The starting design was a nanobody set against a cytochrome c from Polaribacter. All three of its binding loops (CDRs) met the target, around a helical stretch and the loops on either side. The structures and outcomes here come from structure prediction, not measurement, and real binding may differ.

Target sequence: MNNYFKIIKKYVLFFIVLSLTSCLTNVEDEVEIDPCLDITFSVSVKPIIDAHCVQCHGNGGIYPNLTSYNLISLVAGKIKSEVVSREMPKEESLTQDQIDAIVCWVDSGALNN

Starting nanobody: QVQLVESGGGLVQPGRSLRLSCAASGYTISGDGVAWYRQAPGKQRELVASITNYGITNYADSVKGRFTISRDNGKNTVYLQMNSLKPEDTAVYYCNVPAYDYWGQGTQVTVSS

In silico complex, binder last:
């Protein structure tokens, strides 16, 4: 009977110490770099669209037209879903970094930045 | 079945206002950009105004400062407020969802003395 109480007390003290060390380790704040932080339409997204999409979705091509920010931003959600699923582009593969840039841009509000 | 239904067109005198509505049924527009186009007799269809699913707006130069696009996602509806109407604004106005190439049947706006 008394040995079980001693064992339980030992585990409670051990648990308290582990909790304190977890709090101390969480005090050290490493700045987590947002991978979307430097993603813009003009530098990051437009070049990808121009290189990989406009050959089919350009002027005189298939719908939708993807030649300008205004046209691209109106379909931003569909662009995201098509590249994430790898349904588009049909004849090429985007790198994961290119897909991530598009996702970042769309999820940040598809700004003309 | 997806439907876009435009309403609010009519015959008005120059300098007056109209408000067009585009109500979607069978489809929830909140995730997509919406555009208003117009087509005057003998002319190509032209973009008038657009609004992204994030609320970012764009306007043709000929309507800036006179027209306002807005959306009410709770009503599944997009509006075009047309102020200071001119005879040059006479056209059939179409609502469009570019992501899926959905079009309404159009509503006639006639601005005439």
């Amino acid at each position: 009977m008394n040995n079980y109480f001693k064992i339980i007390k030992k585990y409670v003290l051990f648990f308290i110490v582990l909790s304190l060390t977890s709090c101390l380790t969480n005090v050290e704040d490493e700045v987590e770099i947002d991978p979307c932080l430097d993603i813009t339409f003009s530098v990051s997204v437009k070049p990808i669209i121009d290189a990989h999409c406009v050959q089919c979705h350009g002027n005189g091509g298939i719908y939708p037209n993807l030649t300008s920010y205004n046209l691209i931003s109106l379909v931003a959600g569909k662009i995201k879903s098509e590249v994430v699923s790898r349904e588009m582009p049909k004849e090429e593969s985007l790198t994961q970094d290119q897909i991530d840039a598009i996702v970042c841009w769309v999820d940040s509000g598809a700004l003309n930045n | 079945q997806v439907q876009l239904v435009e309403s609010g067109g009519g015959l008005v005198q120059p300098g007056r206002s109209l408000r067009l509505s585009c109500a979607a049924s069978g489809y929830t527009i909140s995730g997509d950009g919406v555009a208003w186009y117009r087509q005057a007799p003998g002319k190509q269809r032209e973009l008038v105004a657009s609004i992204t699913n994030y609320g970012i707006t764009n306007y043709a130069d000929s309507v800036k400062g006179r027209f306002t696009i807005s959306r009410d996602n709770g009503k599944n509806t997009v509006y075009l407020q047309m102020n200071s109407l001119k005879p040059e604004d006479t056209a059939v106005y179409y609502c469009n969802v570019p992501a899926y190439d959905y079009w309404g049947q159009g509503t006639q706006v006639t601005v005439s003395s």

Numbering runs sequentially along each chain, not by an antibody scheme. The binder's CDR1 and CDR2 met the helix at target Ser73 and Leu74, with CDR2 extending to target Gly109 through Leu111. CDR3 reached from target Tyr63 to Lys78. Each variant was built on the incumbent, the best design so far, and compared with it.

## Variant 1: position 101

This variant had tyrosine in place of Asp101, a CDR3 residue that rested against target Tyr63. With this substitution, predicted affinity fell. Tyr101 hydrogen-bonded to the backbone of target Ile62 and lay against Pro64, but the binder's Pro98 lost its backbone hydrogen bond to target Tyr63. The new contacts apparently did not compensate for loosening the hold on that ring.

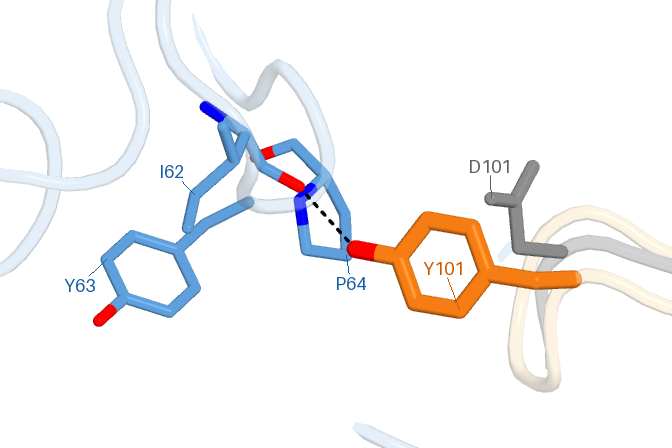
Tyrosine in place of Asp101 near target Ile62, Tyr63 and Pro64, with the old side chain gray, the new one orange and the target blue. Here and below, any dashes link polar atoms that lie close in one sampled model; the text goes by what most predictions agree on, which may be fewer bonds.

## Variant 2: position 35

Isoleucine went in place of Ala35, a CDR1 residue with no consistent target contact. Predicted binding was essentially unaffected, and the incumbent stayed. Ile35 reached target Leu74, while the binder's Pro98 left Leu74 for Tyr63 and Val75. Binder Asn96 gained a hydrogen bond and Asn58 lost one, so the changes may have cancelled out.

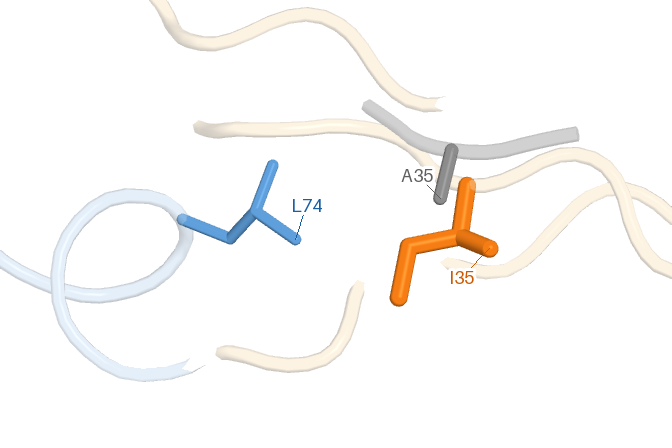
Isoleucine in place of Ala35, beside target Leu74.

## Variant 3: position 50

Next came phenylalanine in place of Ser50, which sat in CDR2 against target Leu74. The prediction flagged a steep drop in affinity. No reliable bound arrangement emerged, suggesting too little room for a ring here.

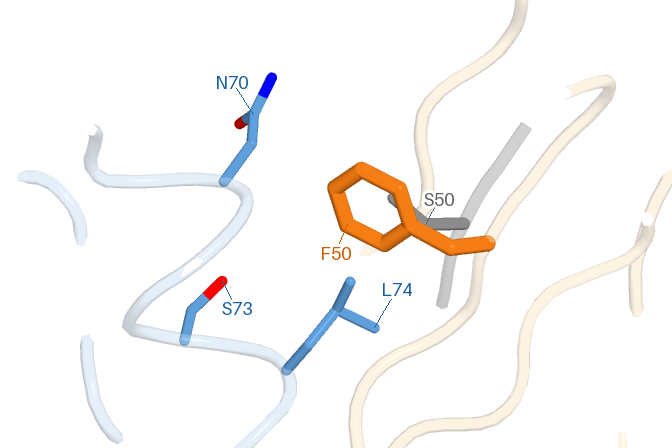
Phenylalanine in place of Ser50, with target Asn70, Ser73 and Leu74.

## Variant 4: position 101

Valine was tried in place of Asp101, the neighbor of target Tyr63. The consequence was weakened predicted binding. Val101 touched target Pro64 instead, and binder Pro98 again lost its hydrogen bond to Tyr63. Since a small branched side chain did what tyrosine had done, losing aspartate probably mattered more than size.

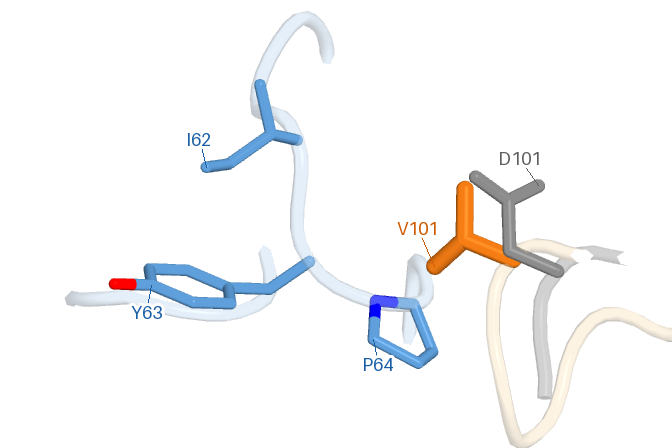
Valine in place of Asp101, near target Ile62, Tyr63 and Pro64.

## Variant 5: position 99

This variant carried methionine in place of Ala99, a CDR3 residue nestled against target Val75 and Lys78. When it was introduced, the modelled complex was far weaker. The binder could not be placed with confidence, perhaps because a space suited to a methyl group could not take a long chain.

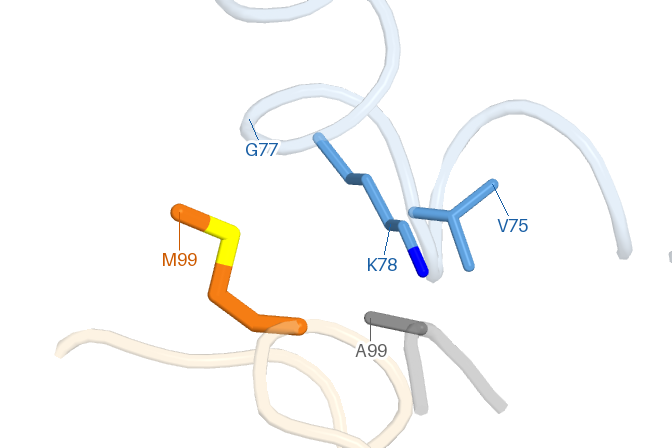
Methionine in place of Ala99, with target Val75, Gly77 and Lys78.

## Variant 6: position 33

Threonine went in place of Gly33, whose backbone in CDR1 hydrogen-bonded to that of target Leu74. Following the substitution, predicted binding was greatly reduced. No dependable complex was found. Glycine lets backbones approach closely, and a branched side chain plausibly prevented this.

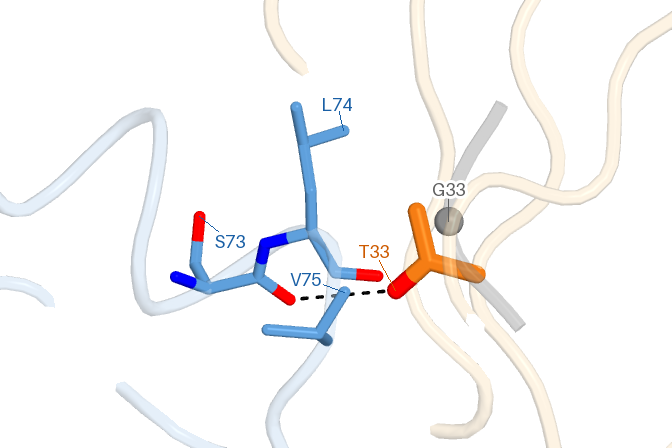
Threonine in place of Gly33, with target Ser73, Leu74 and Val75.

## Variant 7: positions 54 and 56

CDR2 received arginine in place of Tyr54 and serine in place of Ile56. Tyr54 had hydrogen-bonded to the backbone of target Val106 and lain across Gly109 and Ala110, while Ile56 touched target Leu111. With both substitutions, expected affinity fell sharply. The binder's placement became uncertain, possibly from losing both packing surfaces, though neither change could be blamed alone.

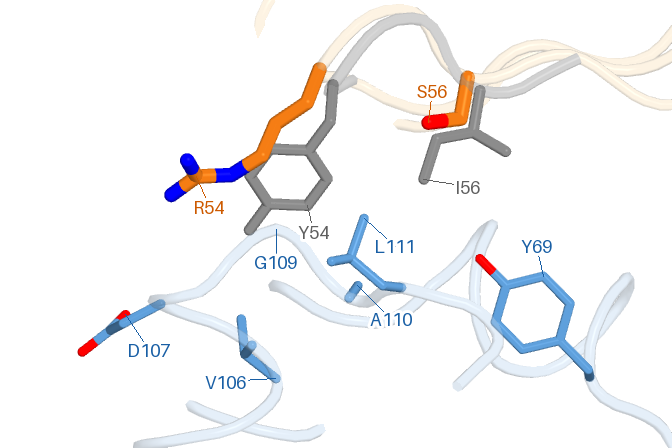
Arginine in place of Tyr54 and serine in place of Ile56, near target Tyr69, Val106 and Gly109 through Leu111.

## Variant 8: positions 96 and 97

CDR3 took leucine in place of Asn96 and alanine in place of Val97, both of which only grazed target Tyr63. Computed binding was about the same, and neither was kept. Leu96 still only brushed the ring, and Ala97 had no lasting contact. Binder Asp32 gained hydrogen bonds to the backbone of target Gly77 and Lys78, while Tyr54 slipped off target Ala110, with no evident net benefit.

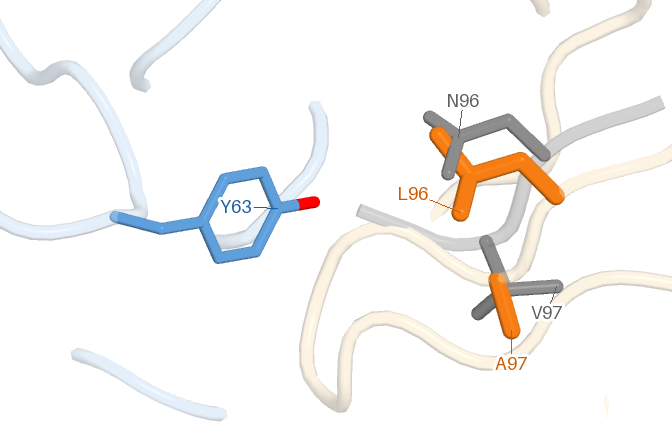
Leucine in place of Asn96 and alanine in place of Val97, beside target Tyr63.

## Variant 9: position 58

Tyrosine was tried in place of Asn58, a CDR2 residue that touched and hydrogen-bonded to target Asn70. The prediction registered no real change in affinity, so the incumbent stood. Tyr58 kept the contact without the hydrogen bond, suggesting that the bond was dispensable.

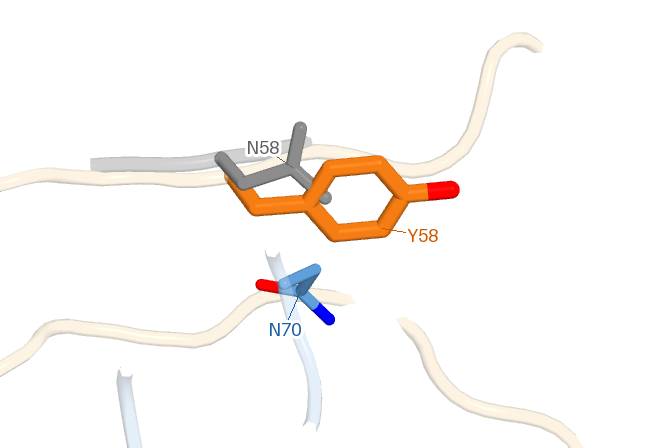
Tyrosine in place of Asn58, beside target Asn70.

## Variant 10: position 28

Serine went in place of Thr28, a CDR1 residue without regular target contact. The result was preserved binding in the model, and the substitution was not kept. Ser28 also stayed clear of the target, so the missing methyl group presumably mattered little.

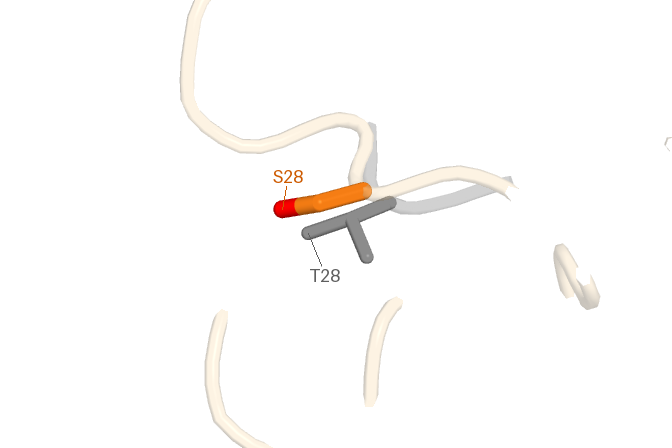
Serine in place of Thr28, with no target residue close enough to draw.

## Variant 11: position 56

This variant had arginine in place of Ile56, which leaned on target Leu111. When it was introduced, the predicted complex was tighter, and this became the incumbent. Arg56 hydrogen-bonded to target Tyr69 and to the backbone of Gly109 and Ala110. Its long side chain, tipped with hydrogen-bond donors, likely suited the loop's carbonyl oxygens well enough to outweigh binder Asn58 losing touch with target Asn70.

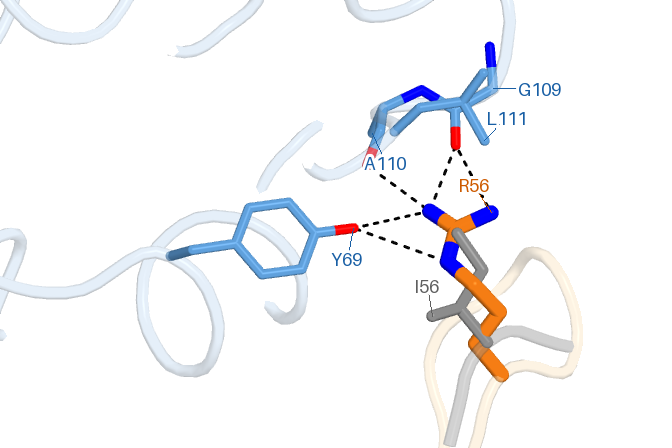
Arginine in place of Ile56, with target Tyr69, Gly109, Ala110 and Leu111.

## Variant 12: positions 54 and 101

The Arg56 incumbent received arginine in place of Tyr54, which met target Val106, Gly109 and Ala110, and serine in place of Asp101, which met target Tyr63. Following these substitutions, predicted binding was much reduced. Arg54 kept the Val106 hydrogen bond and the Gly109 contact but lost Ala110. Ser101 left Tyr63 and only skimmed target Pro64. Either loss could have been responsible.

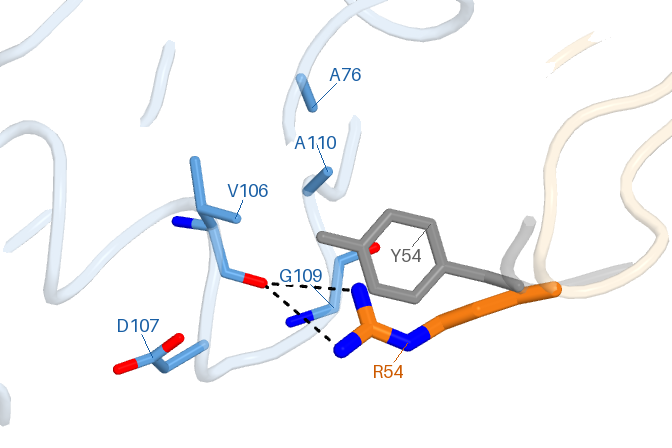
Arginine in place of Tyr54, near target Val106, Gly109 and Ala110.

## Variant 13: position 54

Histidine went in place of Tyr54, whose ring covered target Gly109 and Ala110. With this substitution, modelled affinity fell. His54 touched Gly109 and hydrogen-bonded to its backbone, giving up both Ala110 and the bond to target Val106. The smaller ring probably could not span the patch.

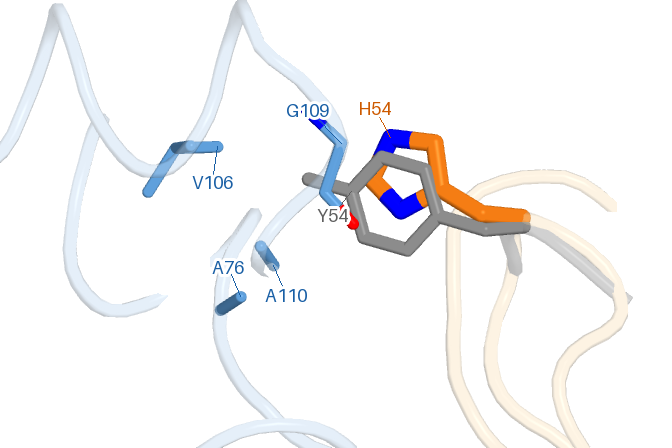
Histidine in place of Tyr54, with target Ala76, Val106, Gly109 and Ala110.

## Variant 14: position 50

Asparagine was tried in place of Ser50, the binder residue against target Leu74. Predicted binding suffered badly. Asn50 still touched Leu74, so the contacts did not explain the drop. Together with the phenylalanine result, it suggested that even modest extra bulk was unwelcome.

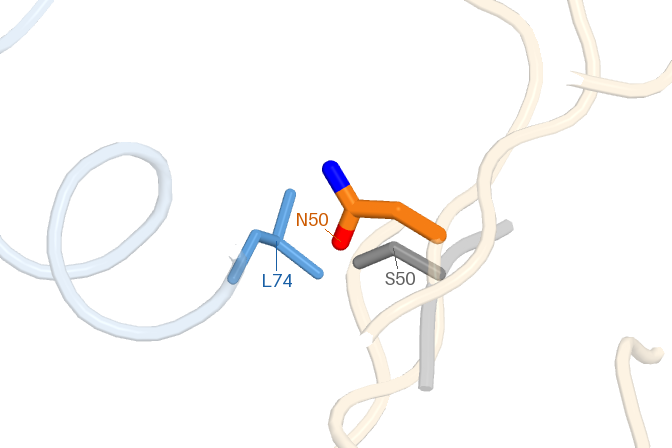
Asparagine in place of Ser50, beside target Leu74.

## Variant 15: positions 50 and 101

This variant combined aspartate in place of Ser50, next to target Leu74, with phenylalanine in place of Asp101, next to target Tyr63. The prediction showed a large fall in affinity. Phe101 spread over target Ile62, Tyr63 and Pro64. Asp50 stayed against Leu74, while binder Pro98 lost contact with it. A charge pressed against leucine was plausibly costly, but the two effects could not be separated.

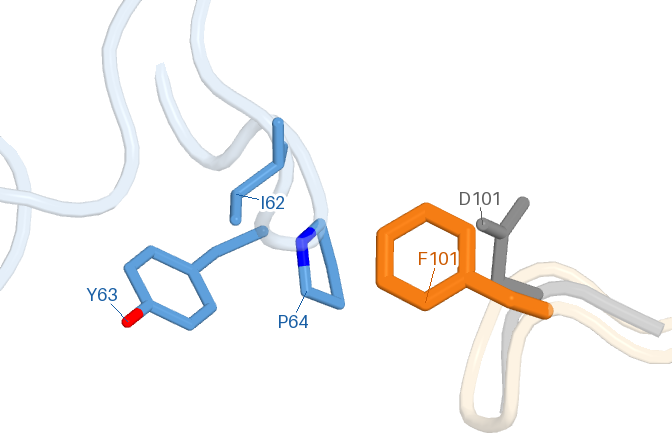
Phenylalanine in place of Asp101, with target Ile62, Tyr63 and Pro64.

## Variant 16: position 54

Lysine went in place of Tyr54, the partner of target Val106, Gly109 and Ala110. The consequence was severely weakened binding in the model. Lys54 held no stable contact. A flexible, charged chain was evidently a poor stand-in for a flat ring lying on these small residues.

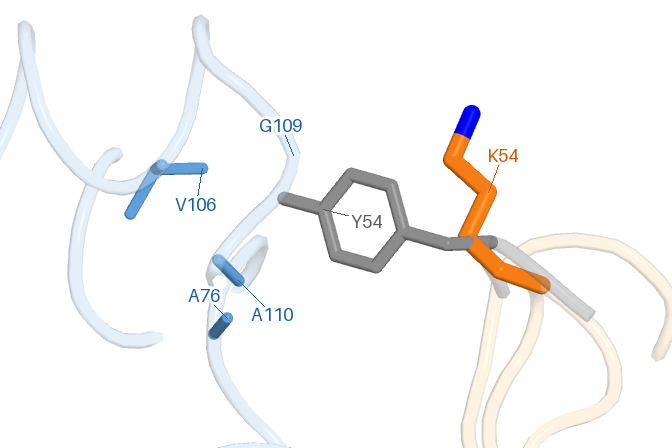
Lysine in place of Tyr54, with target Ala76, Val106, Gly109 and Ala110.

## Variant 17: position 53

Next came arginine in place of Asn53, a CDR2 residue that only brushed target Ser73. When it was introduced, the computed complex was tighter, and this variant became the incumbent. Arg53 lay against target Gly77. Glycine leaves the helix surface open, and the longer side chain probably reached far enough to cover it.

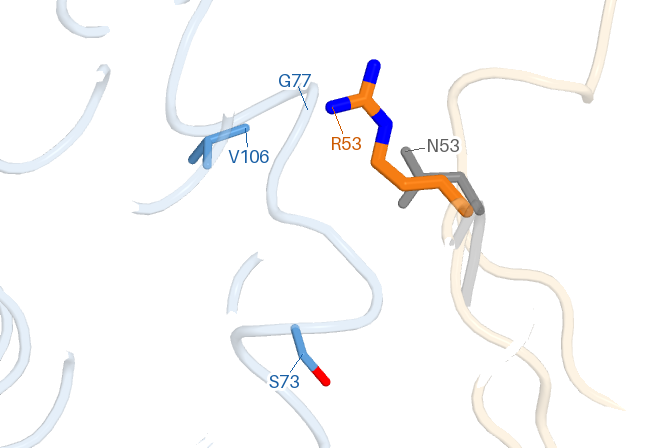
Arginine in place of Asn53, with target Ser73, Gly77 and Val106.

## Variant 18: positions 53 and 56

This variant had glutamate in place of Arg53, which lay on target Gly77, and isoleucine in place of Arg56, which bonded to target Tyr69, Gly109 and Ala110. Following the pair, predicted binding was reduced. Glu53 hardly reached Gly77, and Ile56 returned to target Leu111. Binder Asn58 regained target Asn70, but Ala99 lost target Val75. Undoing Arg56 could have explained the decline, leaving glutamate's share unknown.

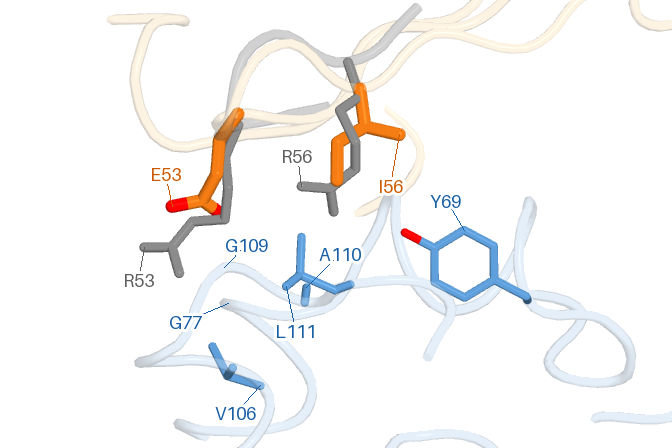
Glutamate in place of Arg53 and isoleucine in place of Arg56, near target Tyr69, Gly77 and Gly109 through Leu111.

## Variant 19: positions 55 and 96

Aspartate went in place of both Gly55, which had no persistent target contact in CDR2, and Asn96, which grazed target Tyr63. With these substitutions, predicted affinity rose, and both were kept. Asp96 pressed against Tyr63 and hydrogen-bonded to it, as suits a carboxylate beside a tyrosine hydroxyl. Binder Asp32 also gained contact with target Val75 and hydrogen bonds to the backbone of Ala76 and Gly77. Asp55 remained off the interface, making Asp96 the likelier contributor, though neither was tested alone.

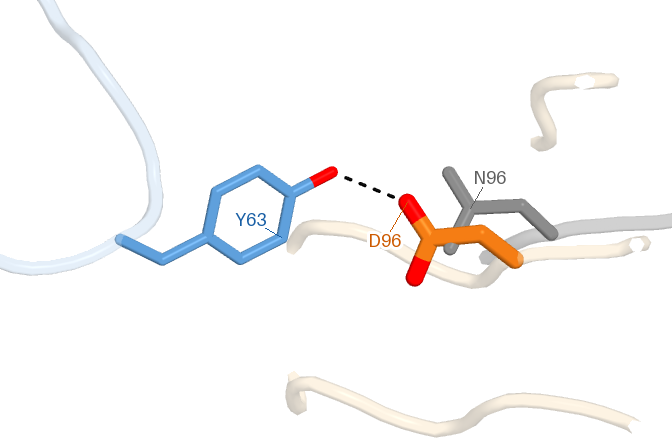
Aspartate in place of Asn96, beside target Tyr63.

## The final design and the target's preferences

The best design overall was variant 19, carrying Arg53, Asp55, Arg56 and Asp96. Its interface was modelled confidently, and its predicted binding was far better than the starting design's.

Final nanobody: QVQLVESGGGLVQPGRSLRLSCAASGYTISGDGVAWYRQAPGKQRELVASITRYDRTNYADSVKGRFTISRDNGKNTVYLQMNSLKPEDTAVYYCDVPAYDYWGQGTQVTVSS

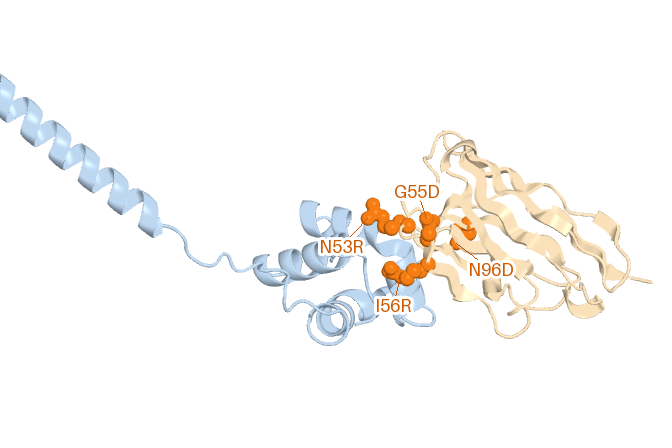
The whole final complex, with the target pale blue, the binder pale orange and the side chains that differ from the start as orange spheres.

Against the target helix, the predictions favored small binder residues: Gly33 and Ser50 at Leu74, and Ala99 at Val75 and Lys78. Every enlargement tried at these positions was strongly disfavored. Longer reach paid off at position 53, where arginine covered target Gly77, and binder Asp32 bonded to the helix backbone nearby.

At the target loop around Gly109 and Ala110, they favored tyrosine at binder position 54, for its flat ring and its hydrogen bond to Val106, over histidine or lysine. Position 56 did best with arginine's hydrogen-bond donors.

Around target Tyr63, they favored keeping Asp101 and, more tentatively, aspartate at 96, with the binder's Pro98 and framework residues Tyr37 and Trp103 completing the contact. The substitutions tried at 28, 35 and 58 made little difference. Overall, the predictions favored adding well-matched contacts where there was room, while avoiding bulk at the close-fitting center and leaving Tyr54 and Asp101 in place.